# Substitutions in a minibinder against molybdopterin synthase

The target is the molybdopterin synthase catalytic subunit.

Target sequence: MAVTIRLQREDFDAGAEMARLVGGRTDIGAVVTFSGICRDHEDGRGVTAMTLEHYPGMAEDEIARHVAEAQSRWPLQGVTVIHRYGRMTPGDNIVLVVTASAHRDAAFAAAEFLMDFLKTRAPFWKREEHGGAASWVDAKESDDHAARRWTAATSGRGRR

Starting binder sequence: SELEKELEEIKELALGFSDEALEIAQERIEELGKKVDLSEEQKEMMKEKKEIVKKVKNPEKLRNEKYNLILFFYYIMKEAIKKNQ

Predicted structure:
């Protein structure tokens, strides 16, 4: 089975990634492609940017573990998961999941399984900016945005 | 090493993903952190993430965040142990 897992700042081309997974193969009967895209609105508020942070190796390993679980549950010929990190603005791609199987049901089920994980449990910390004049919700802001931020609470002390 | 073996046991416990397992795993990994030679930067990162989790109110989301906190500690400690060997 072909597996691609990448975390990257750079954008990606969903059509190109699908073509790369399928290219030259004759044993694939179904491909499901899901793109998560940055929206301009969240929880009734306008969003001008979002920033995703991750700890190196952690997200890759957790995604790989879930891809391996999907492989054990469904007959898959290929899986691609690409997740961006860093600062993104409305309309930007965030995440791509491509699943390929001989059978439609397996391709859909695996894609849904992986997206449920990525949406709920993937180890990313998110900050959102609301309105250009409001500095992004930084460590100094004490409102409800702190609960969505990845690293604002450095309450510990010092460095080594 | 014994530190590495205990760290892996804690991860396996956390994979059980029950409230009890996560509570025990968190206690064990924090105690293990006292034995690992962590840099001040690593300690600060761990404390920051712990404070974020304290603010989570939704019970189901809290379970997910505790799991991710434990994994975050696991990766930091795994890196620290490897550097000191």
């Amino acid at each position: 089975m072909a597996v691609t897992i990448r975390l990257q700042r750079e954008d990606f081309d969903a059509g190109a990634e699908m073509a790369r997974l399928v290219g030259g193969r004759t044993d694939i009967g179904a491909v499901v492609t899901f793109s998560g895209i940055c929206r301009d609105h969240e929880d009734g508020r306008g969003v001008t940017a979002m920033t995703l942070e991750h700890y190196p190796g952690m997200a890759e390993d957790e995604i790989a573990r879930h891809v391996a679980e999907a492989q054990s549950r469904w007959p898959l010929q290929g899986v691609t998961v690409i997740h961006r990190y860093g600062r993104m603005t409305p309309g930007d791609n965030i995440v791509l999941v491509v699943t390929a199987s001989a059978h439609r049901d397996a391709a859909f089920a695996a894609a849904e399984f992986l997206m449920d994980f990525l949406k709920t449990r993937a180890p990313f910390w998110k900050r959102e900016e609301h309105g250009g004049a409001a500095s992004w919700v930084d460590a100094k802001e004490s409102d409800d945005h702190a609960a969505r931020r990845w690293t604002a609470a450095t309450s510990g002390r010092g460095r080594r | 090493s014994e530190l590495e073996k205990e760290l892996e046991e804690i991860k396996e416990l956390a994979l059980g993903f029950s409230d009890e397992a996560l509570e025990i795993a968190q206690e064990r990994i924090e105690e293990l952190g006292k034995k690992v030679d962590l840099s001040e930067e690593q300690k600060e990162m761990m404390k920051e993430k712990k404070e974020i989790v304290k603010k989570v109110k939704n019970p189901e989301k809290l379970r997910n965040e505790k799991y991710n906190l434990i994994l975050f500690f696991y990766y930091i400690m795994k890196e620290a142990i490897k550097k000191n060997q």

Every structure and every effect on binding described here comes from computation, not from experiment.

## Y to L at position 75

Problem: Would Y to L at position 75, in binder helix 4, tighten or loosen the predicted grip on the target?

Solution: Loosen it greatly. Binder Y75 rests against target Y55, M58 and D61 and hydrogen-bonds to D61, whereas the variant cannot be placed reliably. Leucine probably lacks the reach and hydroxyl this patch favors. The starting design remains the running best.

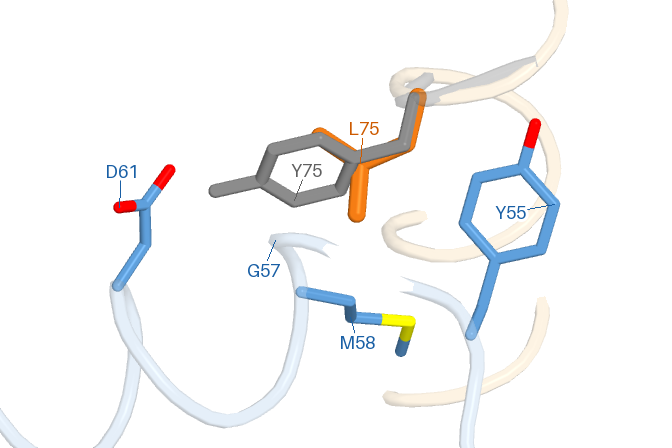
Y to L at position 75 near target Y55, M58 and D61, with the old side chain gray, the new one orange and target residues blue. Here and below, any dashes link polar atoms that lie close in one sampled model; the text counts only contacts that most of the models share.

## L to K at position 15, E to R at position 41

Problem: True or false: relative to the running best, L to K at position 15 (helix 1) with E to R at position 41 (helix 3) is predicted to favor binding.

Solution: False; it is predicted to disfavor binding. Binder L15 grazes target R65, and binder E41 grazes target R159. Neither replacement keeps a steady contact, perhaps because those arginines repel positive charges. The binder shifts, and its Y67 loses hydrogen bonds to target E62 and R65. Both substitutions are dropped.

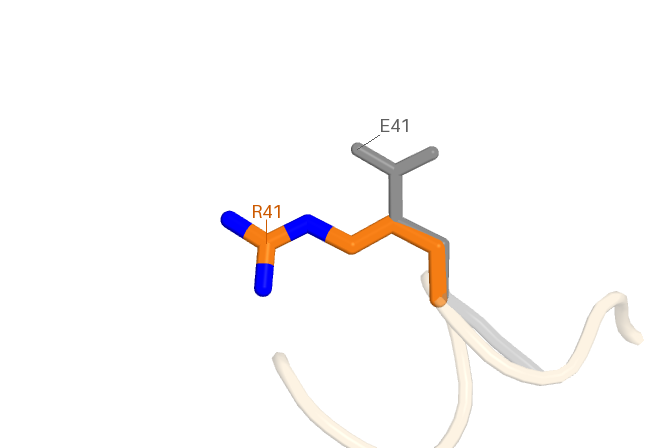
E to R at position 41, with no target residue close enough to draw.

## E to K at position 41

Problem: What is the computed verdict on E to K at position 41 alone?

Solution: Neutral, so it is not kept. The faint contact with target R159 disappears, while the binder shifts and its I52 meets target W136. Tolerance of a positive charge here hints that position 15 causes the previous setback, although lysine is not arginine.

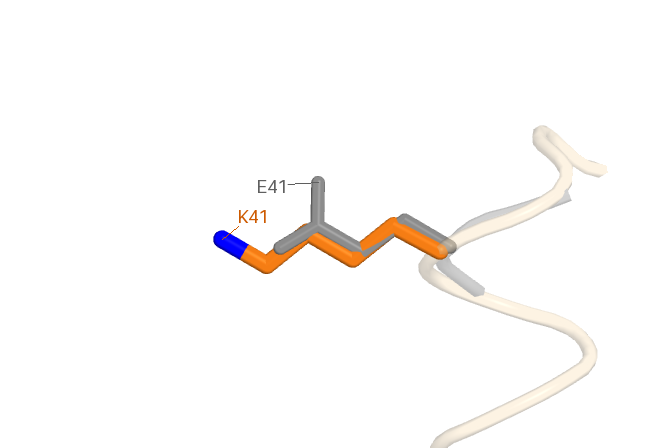
E to K at position 41, with no target residue within drawing range.

## E to D at position 79

Problem: Would E to D at position 79, in helix 4, tighten or loosen the modelled grip?

Solution: Tighten it. Binder E79 hydrogen-bonds to target Y55; aspartate keeps that bond and, in a shifted pose, also nestles against the tyrosine. The shorter side chain may allow a closer fit with less flexibility to lose. This variant becomes the running best.

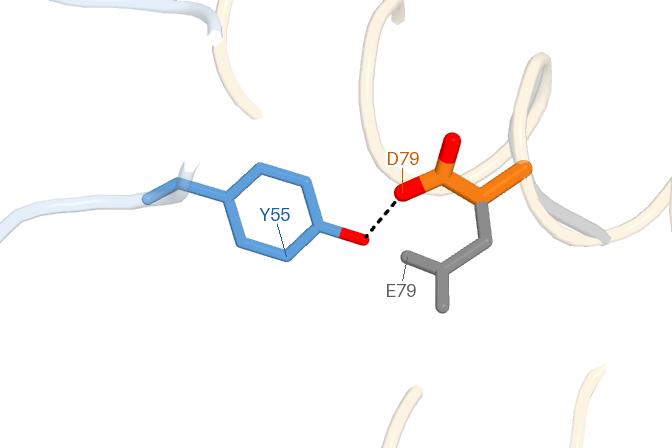
E to D at position 79 beside target Y55.

## N to L at position 68

Problem: True or false: N to L at position 68, in helix 4, is expected to improve binding over the running best.

Solution: False; predicted binding is about the same. Binder N68 touches target M58 and P123 and hydrogen-bonds to the backbone of target R121. Leucine instead lies against target A122 and P123, so nonpolar packing may just offset the lost bond. The running best stands.

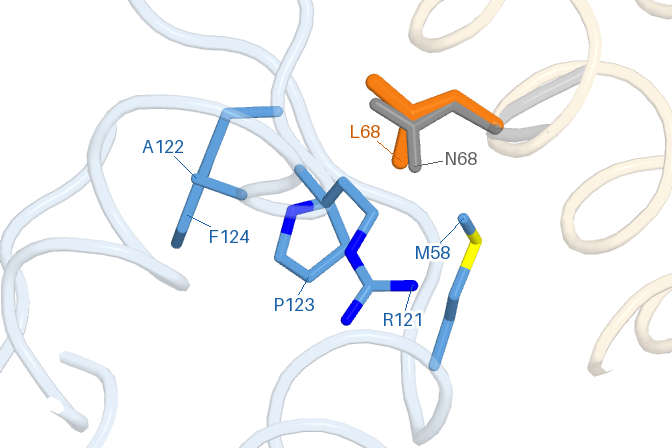
N to L at position 68 among target M58, R121, A122 and P123.

## K to I at position 49, I to Q at position 52

Problem: What is the predicted verdict on K to I at position 49 with I to Q at position 52, both in helix 3?

Solution: Detrimental. Binder K49 forms a salt bridge with target E53 and leans on target W125; isoleucine touches target W125 and W150 but cannot pair with the acid. Binder Q52 makes only glancing contacts, replacing the packing of I52 against target W136. Either loss could matter, and neither substitution is kept.

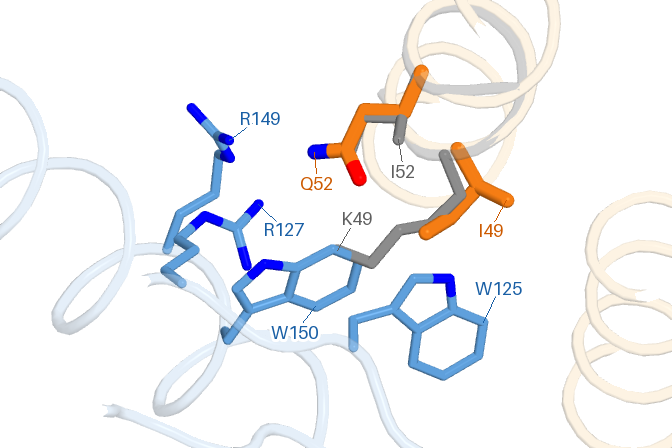
K to I at position 49 and I to Q at position 52 near target W125, R149 and W150.

## K to V at position 49, E to Y at position 60

Problem: Would K to V at position 49 with E to Y at position 60 (helix 4) tighten or loosen the computed hold?

Solution: Loosen it. Binder V49 still touches target W125 but gives up the salt bridge to target E53. Binder Y60 lies against target D144 and R148, without glutamate's salt bridge to R148. Packing apparently fails to replace charge pairing, though the substitutions are not separated here. Both are discarded.

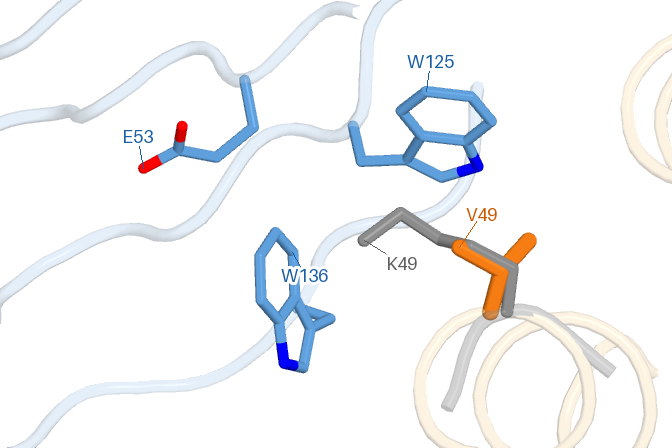
K to V at position 49 near target E53, W125 and W136.

## N to F at position 58, E to V at position 60

Problem: True or false: against the running best, N to F at position 58, in a loop, with E to V at position 60 is predicted to favor binding.

Solution: False; modelled binding hardly changes, and neither is kept. Binder position 58 only brushes target E141 with either residue. Binder V60 touches target D144 and forfeits the salt bridge to target R148. That bridge thus seems dispensable, pointing to loss of binder K49 as the previous variant's likelier weakness.

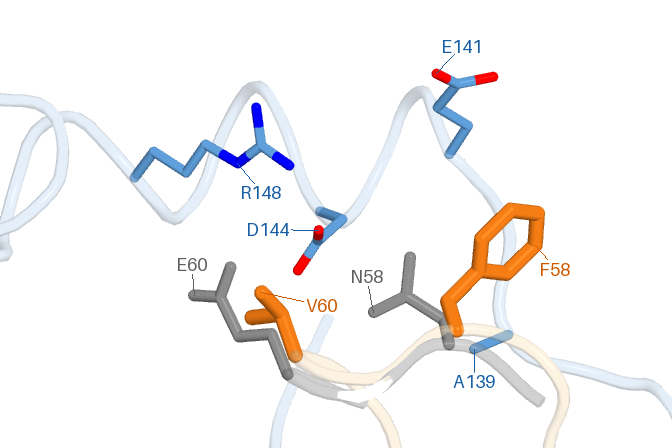
N to F at position 58 and E to V at position 60 near target E141, D144 and R148.

## N to L at position 68, F to T at position 72

Problem: What is the computed verdict on N to L at position 68 with F to T at position 72, both in helix 4?

Solution: Strongly beneficial. Binder F72 sits against target Y55, M58 and W125; the smaller threonine instead hydrogen-bonds to W125. The pose shifts, with binder L68 settling against target P123, F124 and W125, and binder I52 also reaching W125. Binder Y67 loses its bonds to target E62 and R65, while binder K11 gains a salt bridge to E62 despite nearing the positive R65.

Since leucine alone is neutral, threonine makes the difference in this pairing, perhaps by making room for the helix to reseat. Its effect without leucine is untested. This variant becomes the running best.

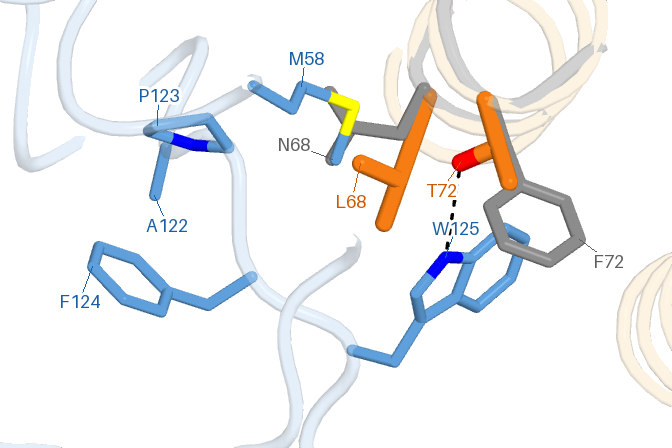
N to L at position 68 and F to T at position 72 near target M58, P123, F124 and W125.

## N to H at position 64

Problem: Would N to H at position 64, in helix 4, tighten or loosen the predicted grip?

Solution: Neither, likely. Binder N64 skims target T120, whereas histidine contacts target R121 and hydrogen-bonds to the backbone of target A122. The backbone of binder L15 also gains a bond to R121. These added contacts do not explain the flat result. Asparagine stays.

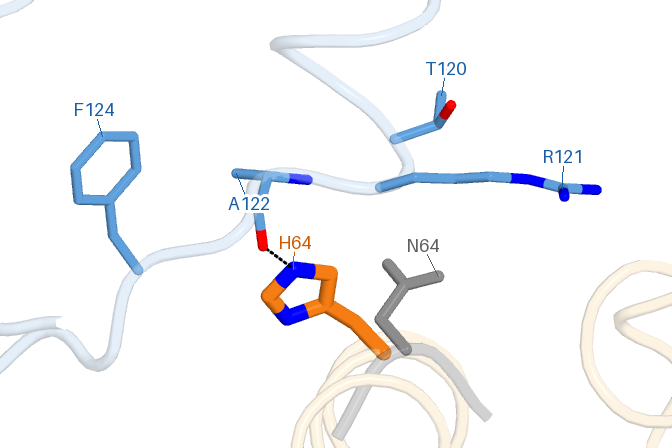
N to H at position 64 near target T120, R121 and A122.

## L to E at position 68

Problem: True or false: relative to the running best, L to E at position 68 is expected to favor binding.

Solution: False; it is expected to disfavor binding severely. Binder L68 covers target P123, F124 and W125, and with glutamate no dependable pose emerges. Burying a charge against these nonpolar rings is probably costly. Leucine stays.

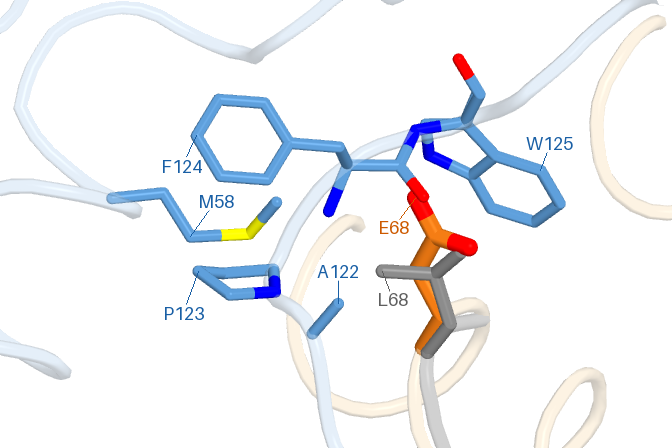
L to E at position 68, laid onto the earlier pose beside target P123, F124 and W125.

## K to A at position 83

Problem: What is the predicted verdict on K to A at position 83, late in helix 4?

Solution: Neutral. Neither lysine nor alanine makes lasting contact with the target, so trimming this side chain presumably leaves the interface alone. The running best is unchanged.

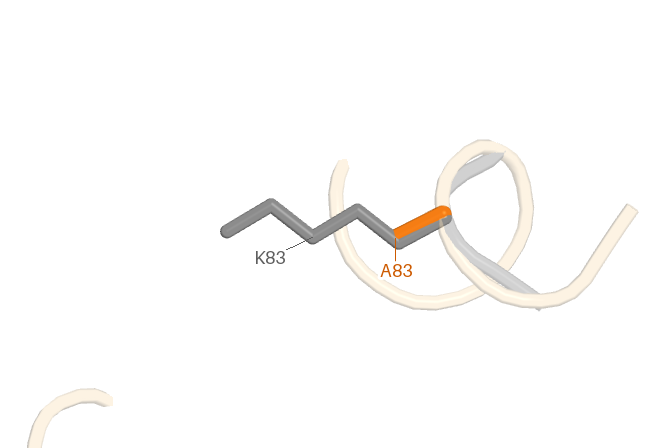
K to A at position 83, with no target residue near enough to show.

## K to M at position 49, Y to F at position 75

Problem: Would K to M at position 49 with Y to F at position 75 tighten or loosen the modelled hold?

Solution: Loosen it sharply. Although the pose shifts, binder M49 still touches target W125, and binder F75 still meets target Y55, M58 and D61. Missing are lysine's salt bridge to target E53 and tyrosine's hydrogen bond, which in the running best goes to target E62. Similar shapes seem insufficient without the polar groups, though each substitution's share is unknown. Neither is kept.

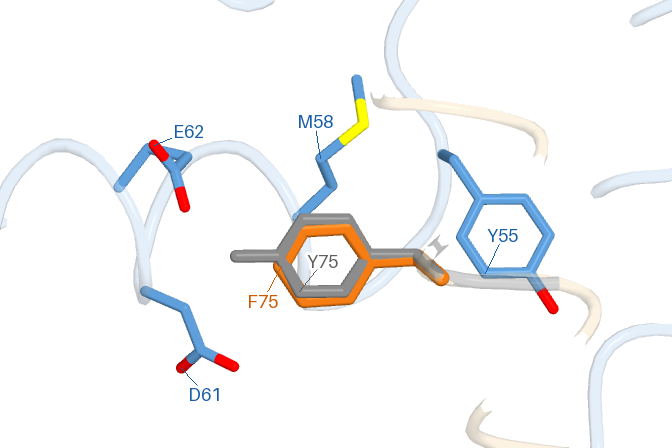
Y to F at position 75 among target Y55, M58, D61 and E62.

## L to K at position 71, D to W at position 79

Problem: True or false: L to K at position 71 with D to W at position 79, both in helix 4, is predicted to improve binding over the running best.

Solution: False; predicted binding is far worse, and the variant's placement is uncertain. Binder L71 rests on target M58 and E62, and binder D79 hydrogen-bonds to target Y55. Lysine may bury a charge, or tryptophan may crowd a site suited to a small acid. Both are dropped.

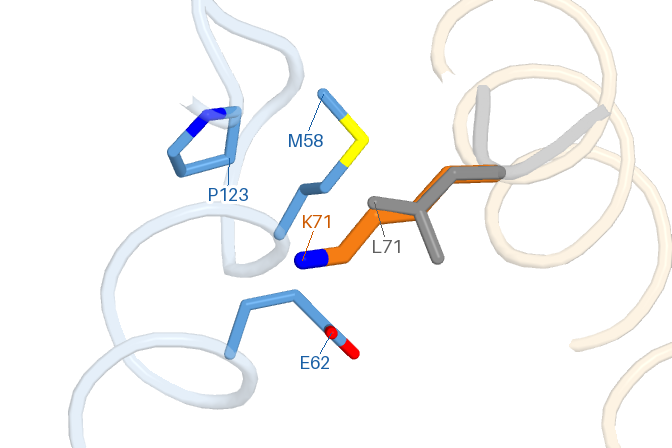
L to K at position 71, laid onto the earlier pose near target M58, E62 and P123.

## L to N at position 68, Y to F at position 75

Problem: What is the computed verdict on L to N at position 68 with Y to F at position 75?

Solution: Strongly detrimental. Binder N68 hydrogen-bonds to the backbone of target F124 and touches target W125, but lacks leucine's broader packing. Binder F75 cannot hydrogen-bond to target E62. In the shifted pose, binder K11 also loses its salt bridge to E62, though binder Y67 regains bonds to target E62 and R65. Both variants carrying F75 fare badly, which suggests, without proving, that the hydroxyl matters. The running best stands.

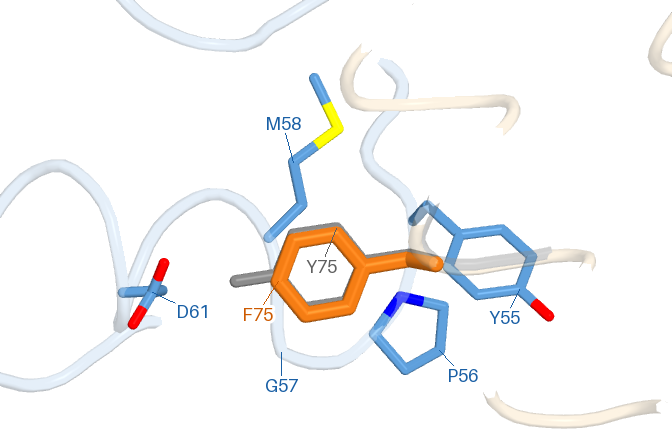
Y to F at position 75 near target Y55, G57, M58 and D61.

## The overall best design

The best design combines N to L at position 68, F to T at position 72 and E to D at position 79. It is predicted to bind far better than the start, with a confidently modelled interface.

Final binder sequence: SELEKELEEIKELALGFSDEALEIAQERIEELGKKVDLSEEQKEMMKEKKEIVKKVKNPEKLRNEKYLLILTFYYIMKDAIKKNQ

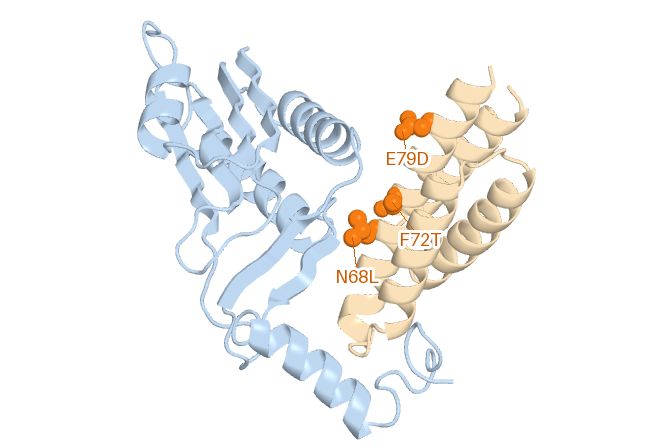
The whole final complex, with the target pale blue, the binder pale orange and side chains that differ from the start as orange spheres.

## What this target wants from a binder

The predictions favor an interface carried by binder helix 4. Position 68 suits a nonpolar leucine against target P123, F124 and W125, paired with a small, polar threonine at 72 that bonds to W125. Binder L71 covers target M58, binder Y75 offers a ring to target Y55 and a hydrogen bond to target E62, and a short acid at 79 engages Y55. From the other helices, binder K49 and K11 pair with target E53 and E62, respectively, and binder I52 adds packing against W125.

The predictions argue against an acid at binder position 68 or leucine at 75. Less directly, paired substitutions warn against removing the charge at 49 or the hydroxyl at 75, and against combining lysine at 71 with tryptophan at 79. The substitutions tried at 41, 58, 60, 64 and 83 bring no predicted gain.